User: How does a small helical binder grip a surface where lysines and arginines crowd around exposed hydrophobic side chains? The target is a hemerythrin HHE cation binding domain-containing protein from Sinobacterium.

Target sequence: MNTSLQIDLQQTAAAPLVAAYHRYMDELLVLQQESLVAGELSLALDFWQLHVAMLRCHAEIEDRYLEQVSAEQQASWRWPATLYLAEHRKILQFAERVEARLSAMQAPLALRQIVEEIDKQRSYKNLLEHHEEREEIALLLEMPKTAAVLTAALERDIVSQWTQLYQAQQPSLASLQQRLQRLRR

Starting binder: MREYLDAMRAVRDDGDASDDEFLKIYIEYLLSESEGSEEALEEEEEIIDEIYDLMDSDFFRARRR

Predicted starting complex, target first:
């Protein structure tokens, strides 16, 4: 039903795949927040765990190859590899703080508690979205042109690791969506 | 952490500063770590929002229509 959660698994190129996984992670974050607004802490935590697992996989795979890009290979890039590496580090730090807050909550959730948590997540979402945009408008267009061997290796790991995680998540995601649909009624 | 935001504002206000100087300070902020207290962590997170307000207004003035 939600097209952001559906990924074309016949695609093997980094740019469209990474963009598709960015939309998938973004939607999981939205579903986590929707679950919080509905007062459903357990459902929110379950969506959060799907989100953060994809985020960790994303950072691990990309960092592996960004760390290998030479100064010459990135000389024409709009932003250096160190920027993307640093953003991954900060994103994961902020994600750990969100996870810690959610894990410390206890149901039933007070309305004020829900409002405050949604507000506190704004900085994480803002950082994540700016990072995703930088990758989509620059890195993923530039890296194939100047670092083709590293790009091909990145593409193989996306297909072998990130896509496998996506597939493994599908039974859980289907169950969580059914739980959320029952709440929307 | 406020020192990074203050430095970025100073670069923006200079008028002659390059995007490279701004981005260098941003990378330094990203690599830094707040120590310990809940207040320090909250300040760090609030600063990222202010950084992006600063970045977005630059880009919107020049590019967005």
């Amino acid at each position: 039903m939600n097209t952001s959660l559906q990924i074309d698994l016949q695609q093997t190129a980094a740019a469209p795949l990474v963009a598709a996984y960015h939309r998938y992670m973004d939607e999981l974050l939205v579903l986590q927040q929707e679950s919080l607004v509905a007062g459903e802490l357990s459902l929110a935590l379950d969506f959060w765990q799907l989100h953060v697992a994809m985020l960790r996989c994303h950072a691990e795979i990309e960092d592996r190859y960004l760390e290998q890009v030479s100064a010459e290979q990135q000389a024409s890039w709009r932003w250096p590899a160190t920027l993307y590496l640093a953003e991954h580090r900060k994103i994961l730090q902020f994600a750990e703080r969100v996870e810690a807050r959610l894990s410390a909550m206890q149901a039933p959730l007070a309305l004020r508690q829900i409002v405050e948590e949604i507000d506190k997540q704004r900085s994480y979402k803002n950082l994540l979205e700016h990072h995703e945009e930088r990758e989509e408008i620059a890195l993923l267009l530039e890296m194939p042109k100047t670092a083709a061997v590293l790009t091909a290796a990145l593409e193989r790991d996306i297909v072998s690791q990130w896509t496998q995680l996506y597939q493994a998540q599908q039974p859980s995601l289907a169950s969580l969506q059914q739980r959320l649909q029952r709440l929307r009624r | 952490m406020r020192e990074y935001l203050d430095a970025m504002r100073a670069v923006r206000d200079d008028g002659d500063a390059s995007d490279d100087e701004f981005l260098k300070i941003y990378i330094e902020y990203l690599l830094s770590e707040s120590e310990g207290s809940e207040e320090a962590l909250e300040e760090e997170e609030e600063i990222i929002d202010e950084i992006y307000d600063l970045m977005d207004s630059d880009f919107f003035r020049a590019r967005r229509r």

Model: It has to cover the nonpolar patches without stranding the charges beside them. All structures and binding effects here are computed, and only experiments could confirm them. Residues numbered up to 65 are the binder's, and higher numbers are the target's.

User: The first design changes Ile27 to Met and Tyr29 to Phe in helix 2, and Glu44 to Leu in helix 3. Ile27 rests on Leu83, Tyr29 grazes Lys90 and Phe94, and Glu44 pairs with Lys90 and Arg97.

Model: It is predicted to bind far more weakly than the start. Met27 adds Thr82, and Leu44 touches Phe94 but cannot form salt bridges, the likeliest cost.

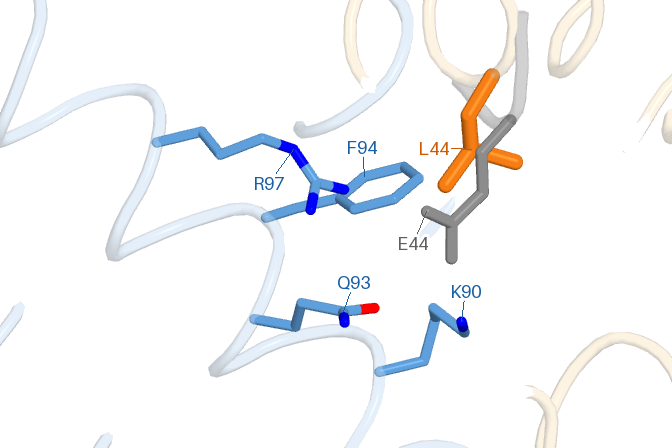
Glu44 to Leu near Lys90, Phe94 and Arg97, with the old side chain gray, the new one orange and target residues blue. Throughout, dashed lines are the polar contacts of just the one model drawn; only those that persist from model to model count as bonds in the text.

User: What about Glu44 to Ala, Glu45 to Asp and Asp49 to Phe, all in helix 3? Glu45 pairs with Arg97, while Asp49 pairs with Arg122 and hydrogen-bonds to Ser123 and Asn126.

Model: That is computed to be unfavorable. Asp45 keeps its contacts, but Ala44 loses hold and Phe49 offers only packing. Removing two acids from a basic surface probably hurts.

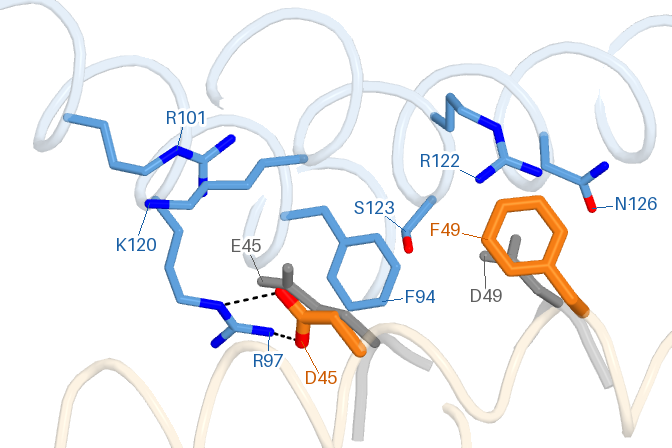
Glu45 to Asp and Asp49 to Phe near Arg97, Arg122 and Asn126.

User: Along the same helix, Glu46 to Ser, Met55 to Tyr and Asp56 to Trp? The first two brush Ser123 and Arg134 respectively, and Asp56 hydrogen-bonds to His130.

Model: These are predicted to be tolerated, without gain, so the start remains the running best. Trp56 lies against Arg134, perhaps offsetting the lost bond, while Tyr55 finds no lasting partner.

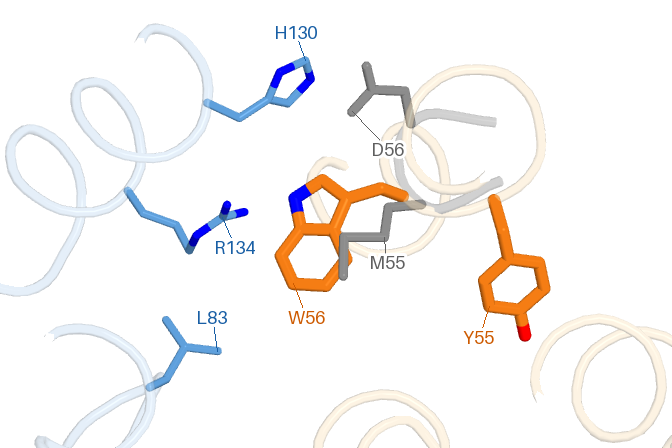
Asp56 to Trp and Met55 to Tyr near His130 and Arg134, with the old binder laid onto the new pose.

User: Leu23 to Asn in helix 2, Glu33 to Asp in the following loop, and Tyr52 to Phe in helix 3? Leu23 touches Trp79, Glu33 skims Arg89 and Gln93, and Tyr52 covers Asn126, Leu127 and His130.

Model: This design is predicted to bind more tightly and becomes the running best, with all three changes. Asp33 forms a salt bridge with Arg89 and a hydrogen bond to Gln93, and the backbone of Leu30 and Leu31 also bonds to Arg89. Asn23 moves onto Leu83, and Phe52 keeps the tyrosine's packing. Anchoring the loop may explain the gain, though no change is isolated.

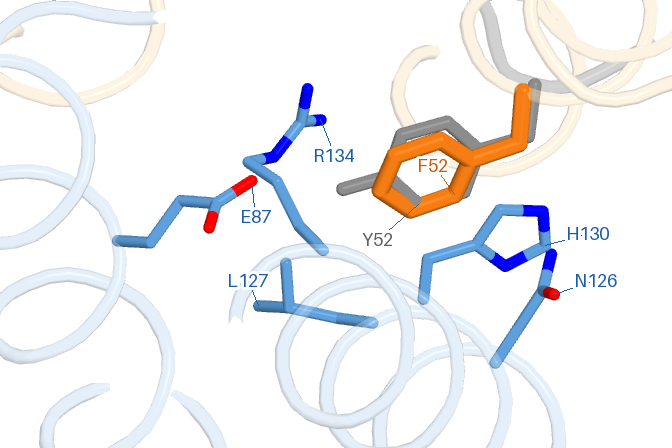
Tyr52 to Phe beside Asn126, Leu127 and His130.

User: From there, Asp20 to Glu in helix 2, with Leu41 to Tyr and Met55 to Glu in helix 3? Asp20 has no regular partner, Leu41 leans on Arg97, and Met55 grazes Arg134.

Model: The prediction is essentially unchanged, so none is kept. Tyr41 stays on Arg97, and Glu55 engages His130 and Arg134, but Asp49 loses Ser123, possibly cancelling the benefit.

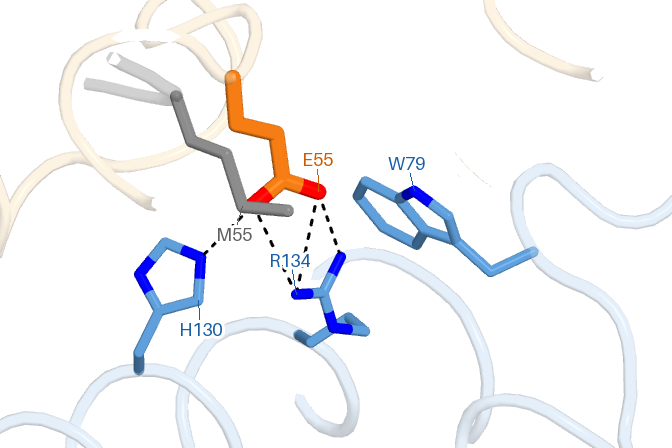
Met55 to Glu near His130 and Arg134.

User: Asn23 to Tyr, Glu44 to Pro and Phe60 to His? Asn23 touches Leu83, Glu44 bridges Lys90 and Arg97, and Phe60, late in helix 3, meets Trp79 and Ile137.

Model: A large predicted loss. The binder shifts, and although Tyr23 reaches Trp79, Pro44 and His60 make no lasting contact, and Asp33 lets go of Arg89 and Gln93. Proline removes the charge at position 44 and probably distorts the helix.

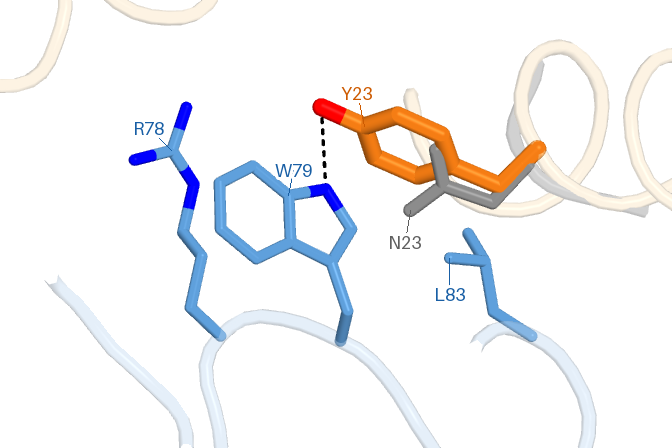
Asn23 to Tyr near Trp79 and Leu83.

User: Ser32 to Ala and Ser34 to Pro in the loop, plus Glu44 to Asp? Ser32's backbone bonds to Lys90, Ser34 is free, and Glu44 packs on Phe94 besides making its salt bridges.

Model: Together they are predicted to be advantageous, and this is now the running best. Asp44 retains both bridges, Tyr29 settles against Lys90, and Ala32 and Pro34 touch the target only lightly. Proline may stiffen the loop while the shorter acid preserves the charge pairing.

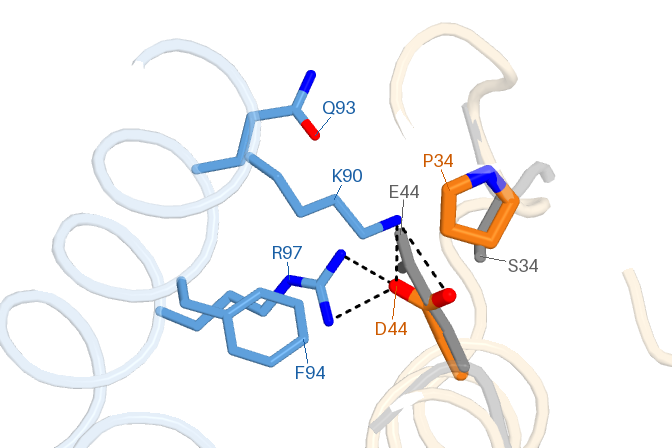
Glu44 to Asp and Ser34 to Pro near Lys90 and Arg97.

User: Asn23 to Asp, Glu38 to Asp and Glu45 to Val? Asn23 sits on Leu83, Glu38 in helix 3 pairs with Lys120, and Glu45 pairs with Arg97 while touching Phe94 and Ser123.

Model: By the model, this is less likely to bind. Asp23 hardly touches the target, Asp38 seems too short for Lys120, and Val45 keeps the packing without the charge. The lost salt bridges are plausible causes.

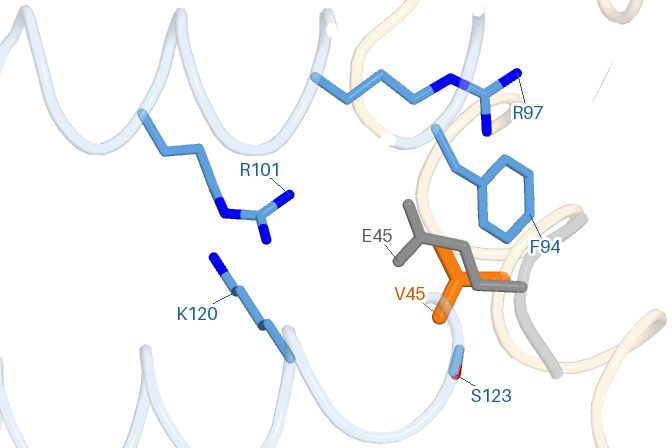
Glu45 to Val near Phe94, Arg97 and Ser123.

User: Leu31 to Ile, Glu45 to Asp and Ile48 to Glu? Leu31 rests on Ala86, Glu45 spans Arg97 and Ser123, and Ile48 in helix 3 covers Phe94 and Leu127.

Model: That is computed to be strongly unfavorable. Ile31 leaves Ala86, Asp45 keeps only Arg97, and Glu48 abandons Leu127 and pairs with Arg97 as Asp44 loses both bridges. An acid on this hydrophobic patch likely disrupts its neighbors.

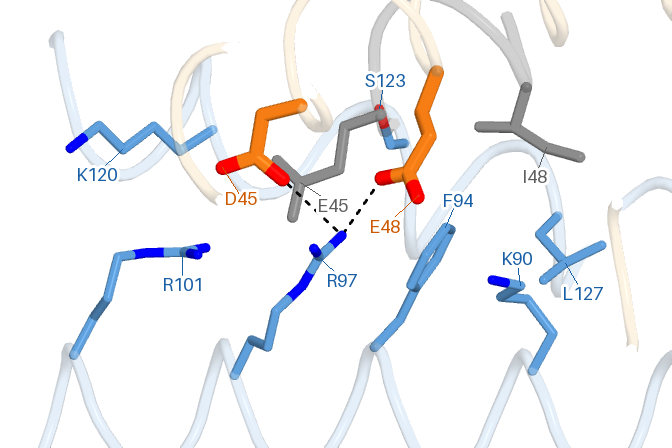
Glu45 to Asp and Ile48 to Glu near Phe94, Arg97 and Leu127.

User: Tyr26 to Glu and Leu30 to Met in helix 2, with Phe52 to Ala? Tyr26 lies on Leu83 and bonds to Glu87, Leu30 covers Ala86, Glu87 and Lys90, and Phe52 covers Asn126, Leu127 and His130.

Model: The changes are predicted to be very damaging. Met30 packs similarly, and Glu26 reaches His130 and Arg134 but sits near the like-charged Glu87. Ala52 touches only Asn126. Repulsion and lost aromatic packing probably both contribute.

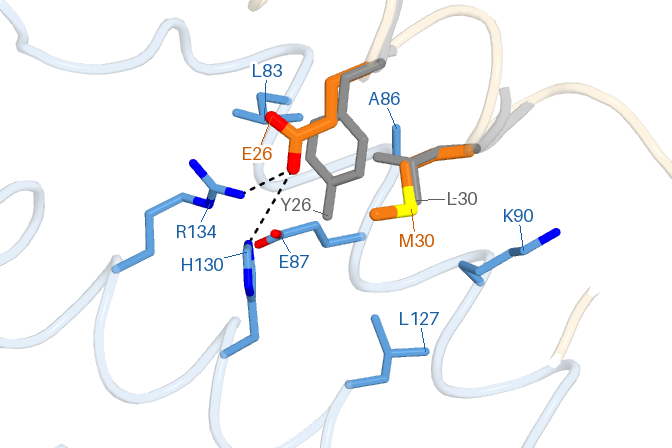
Leu30 to Met and Tyr26 to Glu near Leu83, Glu87 and Arg134.

User: Asp44 to Glu, Asp49 to Glu and Met55 to Leu? Asp44 holds Lys90 and Arg97, Asp49 bonds to Ser123 and Asn126, and Met55 brushes Arg134.

Model: Weaker binding is predicted. Glu44 keeps both bridges and Glu49 bonds to Asn126 and Ser123's backbone, but Ile48 slips off Leu127. The longer acids may nudge helix 3 out of place.

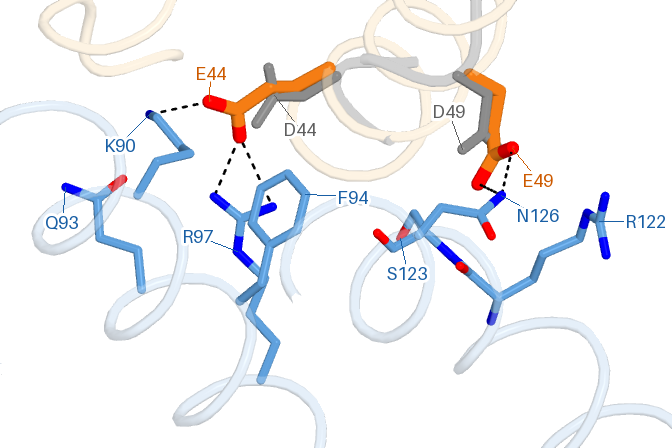
Asp44 to Glu and Asp49 to Glu near Lys90, Arg97, Ser123 and Asn126.

User: Asp33 to Ser, Leu41 to Ile and Asp44 to Asn? Asp33 holds Arg89 and Gln93, Leu41 touches Arg97, and Asp44 has its two bridges.

Model: A predicted loss. Ile41 still meets Arg97, but Ser33 and Asn44 make only glancing contacts. Asparagine is close to aspartate in shape, suggesting that charge matters.

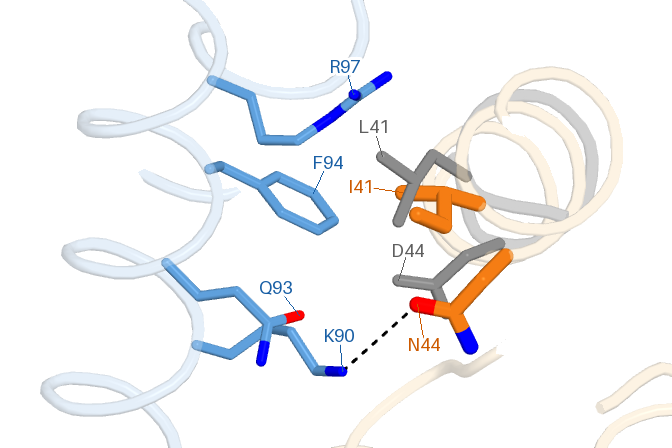
Asp44 to Asn and Leu41 to Ile near Lys90 and Arg97.

User: Ala32 to Ser, Pro34 to Asp and Asp49 to Glu? Ala32 skims Arg89 and Lys90, Pro34 skims Lys90 and Arg97, and Asp49 bonds to Ser123 and Asn126.

Model: The model makes this much less likely to bind. Asp34 finds no partner, Glu49 keeps both of its neighbors, and Glu45 loses its backbone bond to Ser123. These small differences hardly explain the drop, though the loop may loosen without proline.

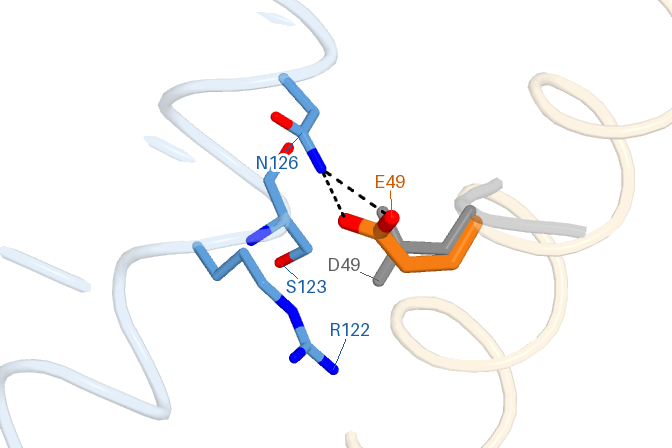
Asp49 to Glu near Ser123 and Asn126.

User: Leu30 to His, Asp44 to Ile and Ile48 to Ala? Leu30 covers Ala86, Glu87 and Lys90, Asp44 pairs with Lys90 and Arg97, and Ile48 covers Phe94 and Leu127.

Model: The predicted loss is severe. The binder cannot be placed reliably, so its new contacts are unknown. Altering two hydrophobic anchors and a central acid together probably removes too much.

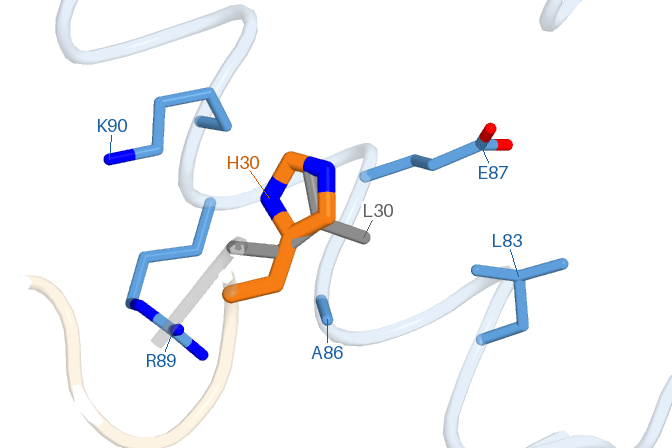
Leu30 to His near Ala86, Glu87 and Lys90.

User: Asn23 to Leu, Ala32 to Ser and Phe52 to Tyr, all starting residues? Asn23 touches Leu83, Ala32 grazes Arg89 and Lys90, and Phe52 covers Asn126, Leu127 and His130.

Model: This is predicted to bind far more weakly. Leu23 adds Trp79 and Pro80, Ser32 bonds to Lys90 and Gln93, and Tyr52 packs as before. However, Leu30, Leu31 and Asp33 all release Arg89, which may outweigh those additions.

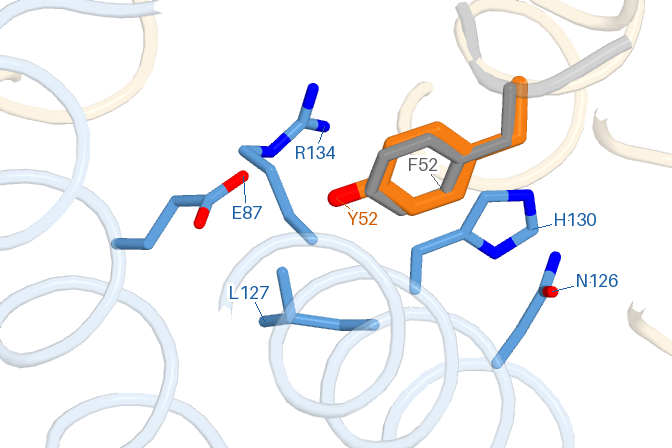
Phe52 to Tyr beside Asn126, Leu127 and His130.

User: Glu38 to Asp, Glu45 to Gln and Asp49 to Ala? They currently engage Lys120, Arg97, and Ser123 with Asn126, respectively.

Model: The result is computed to be unfavorable. Gln45 bonds to Lys120's backbone but gives up the Arg97 bridge, while Asp38 and Ala49 lose contact. Helix 3 likely misses these polar anchors.

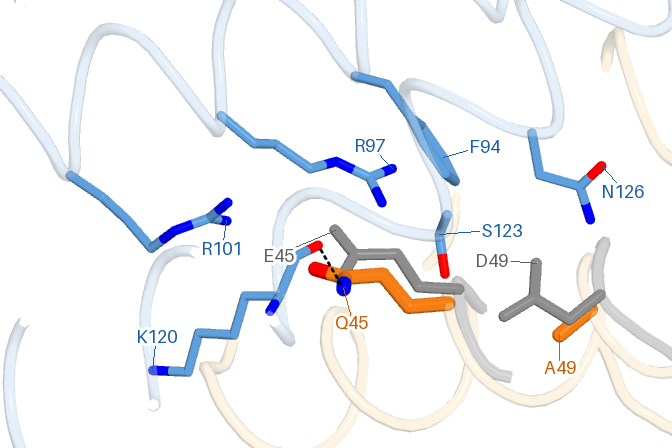
Glu45 to Gln and Asp49 to Ala near Arg97, Lys120 and Asn126.

User: Leu31 to Asn, Leu41 to Tyr and Ile48 to Leu? Leu31 touches Ala86 and Arg89, Leu41 touches Arg97, and Ile48 covers Phe94 and Leu127.

Model: They are predicted to be tolerated, but bring no advantage and are not kept. Asn31 makes only faint contact, Tyr41 stays on Arg97, and Glu38 replaces Asp44 in pairing with that arginine. Leu48 still covers its patch and adds Lys90, so either aliphatic side chain seems to fit.

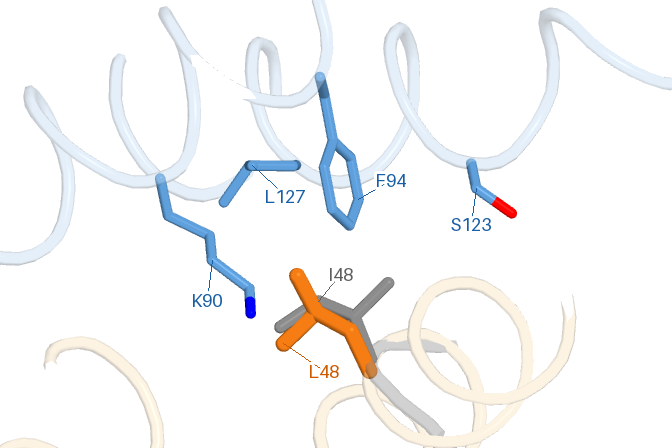
Ile48 to Leu near Lys90, Phe94 and Leu127.

User: Ala32 to Ser, Asp49 to Glu and Phe52 to Tyr? Ala32 brushes Arg89 and Lys90, Asp49 bonds to Ser123 and Asn126, and Phe52 covers Asn126, Leu127 and His130.

Model: This is less likely to bind, by the model. The new side chains keep similar partners, but backbone bonds from Leu30 to Arg89 and from Glu45 to Ser123 disappear, suggesting a poorer fit.

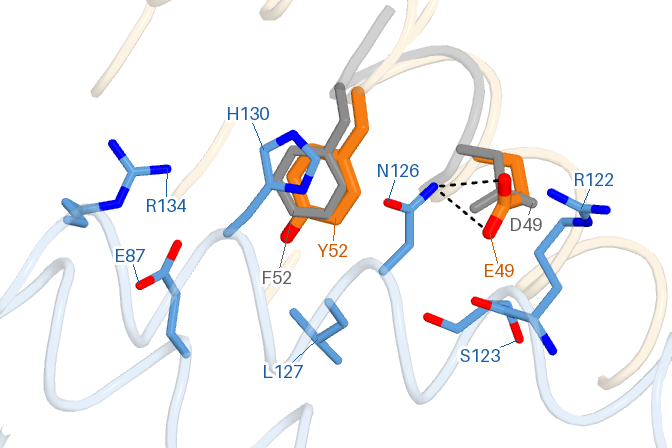
Phe52 to Tyr and Asp49 to Glu near Ser123, Asn126 and His130.

User: Which design is best overall, and what does this target want?

Model: The best carries Leu23 to Asn, Ser32 to Ala, Glu33 to Asp, Ser34 to Pro, Glu44 to Asp and Tyr52 to Phe. It is predicted to bind more tightly than the start, with a confidently modelled interface.

Final binder: MREYLDAMRAVRDDGDASDDEFNKIYIEYLLADPEGSEEALEEDEEIIDEIFDLMDSDFFRARRR

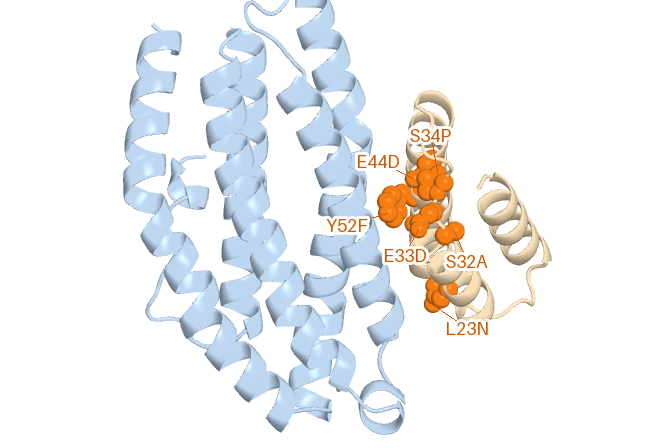
The whole final complex, with the target pale blue, the binder pale orange and side chains that differ from the start as orange spheres.

The predictions favor a hydrophobic center: Tyr26 and Ile27 on Leu83, Leu30 on Ala86 and Lys90, isoleucine or leucine at 48 on Phe94 and Leu127, and Phe52 on Leu127 and His130. Around it they favor acids of the proper reach: Asp33 for Arg89, Glu38 for Lys120, Asp44 for Lys90 and Arg97, Glu45 for Arg97, and Asp49 for Ser123 and Asn126. Ala32 and Pro34 appear to suit the loop, while positions 41, 55 and 56 look more permissive.

Because the changes come in groups, individual effects remain inferences. Still, the predictions argue against neutralizing position 44, lengthening Asp49, shrinking the hydrophobic anchors, placing an acid at 26 or 48, or loosening the hold on Arg89.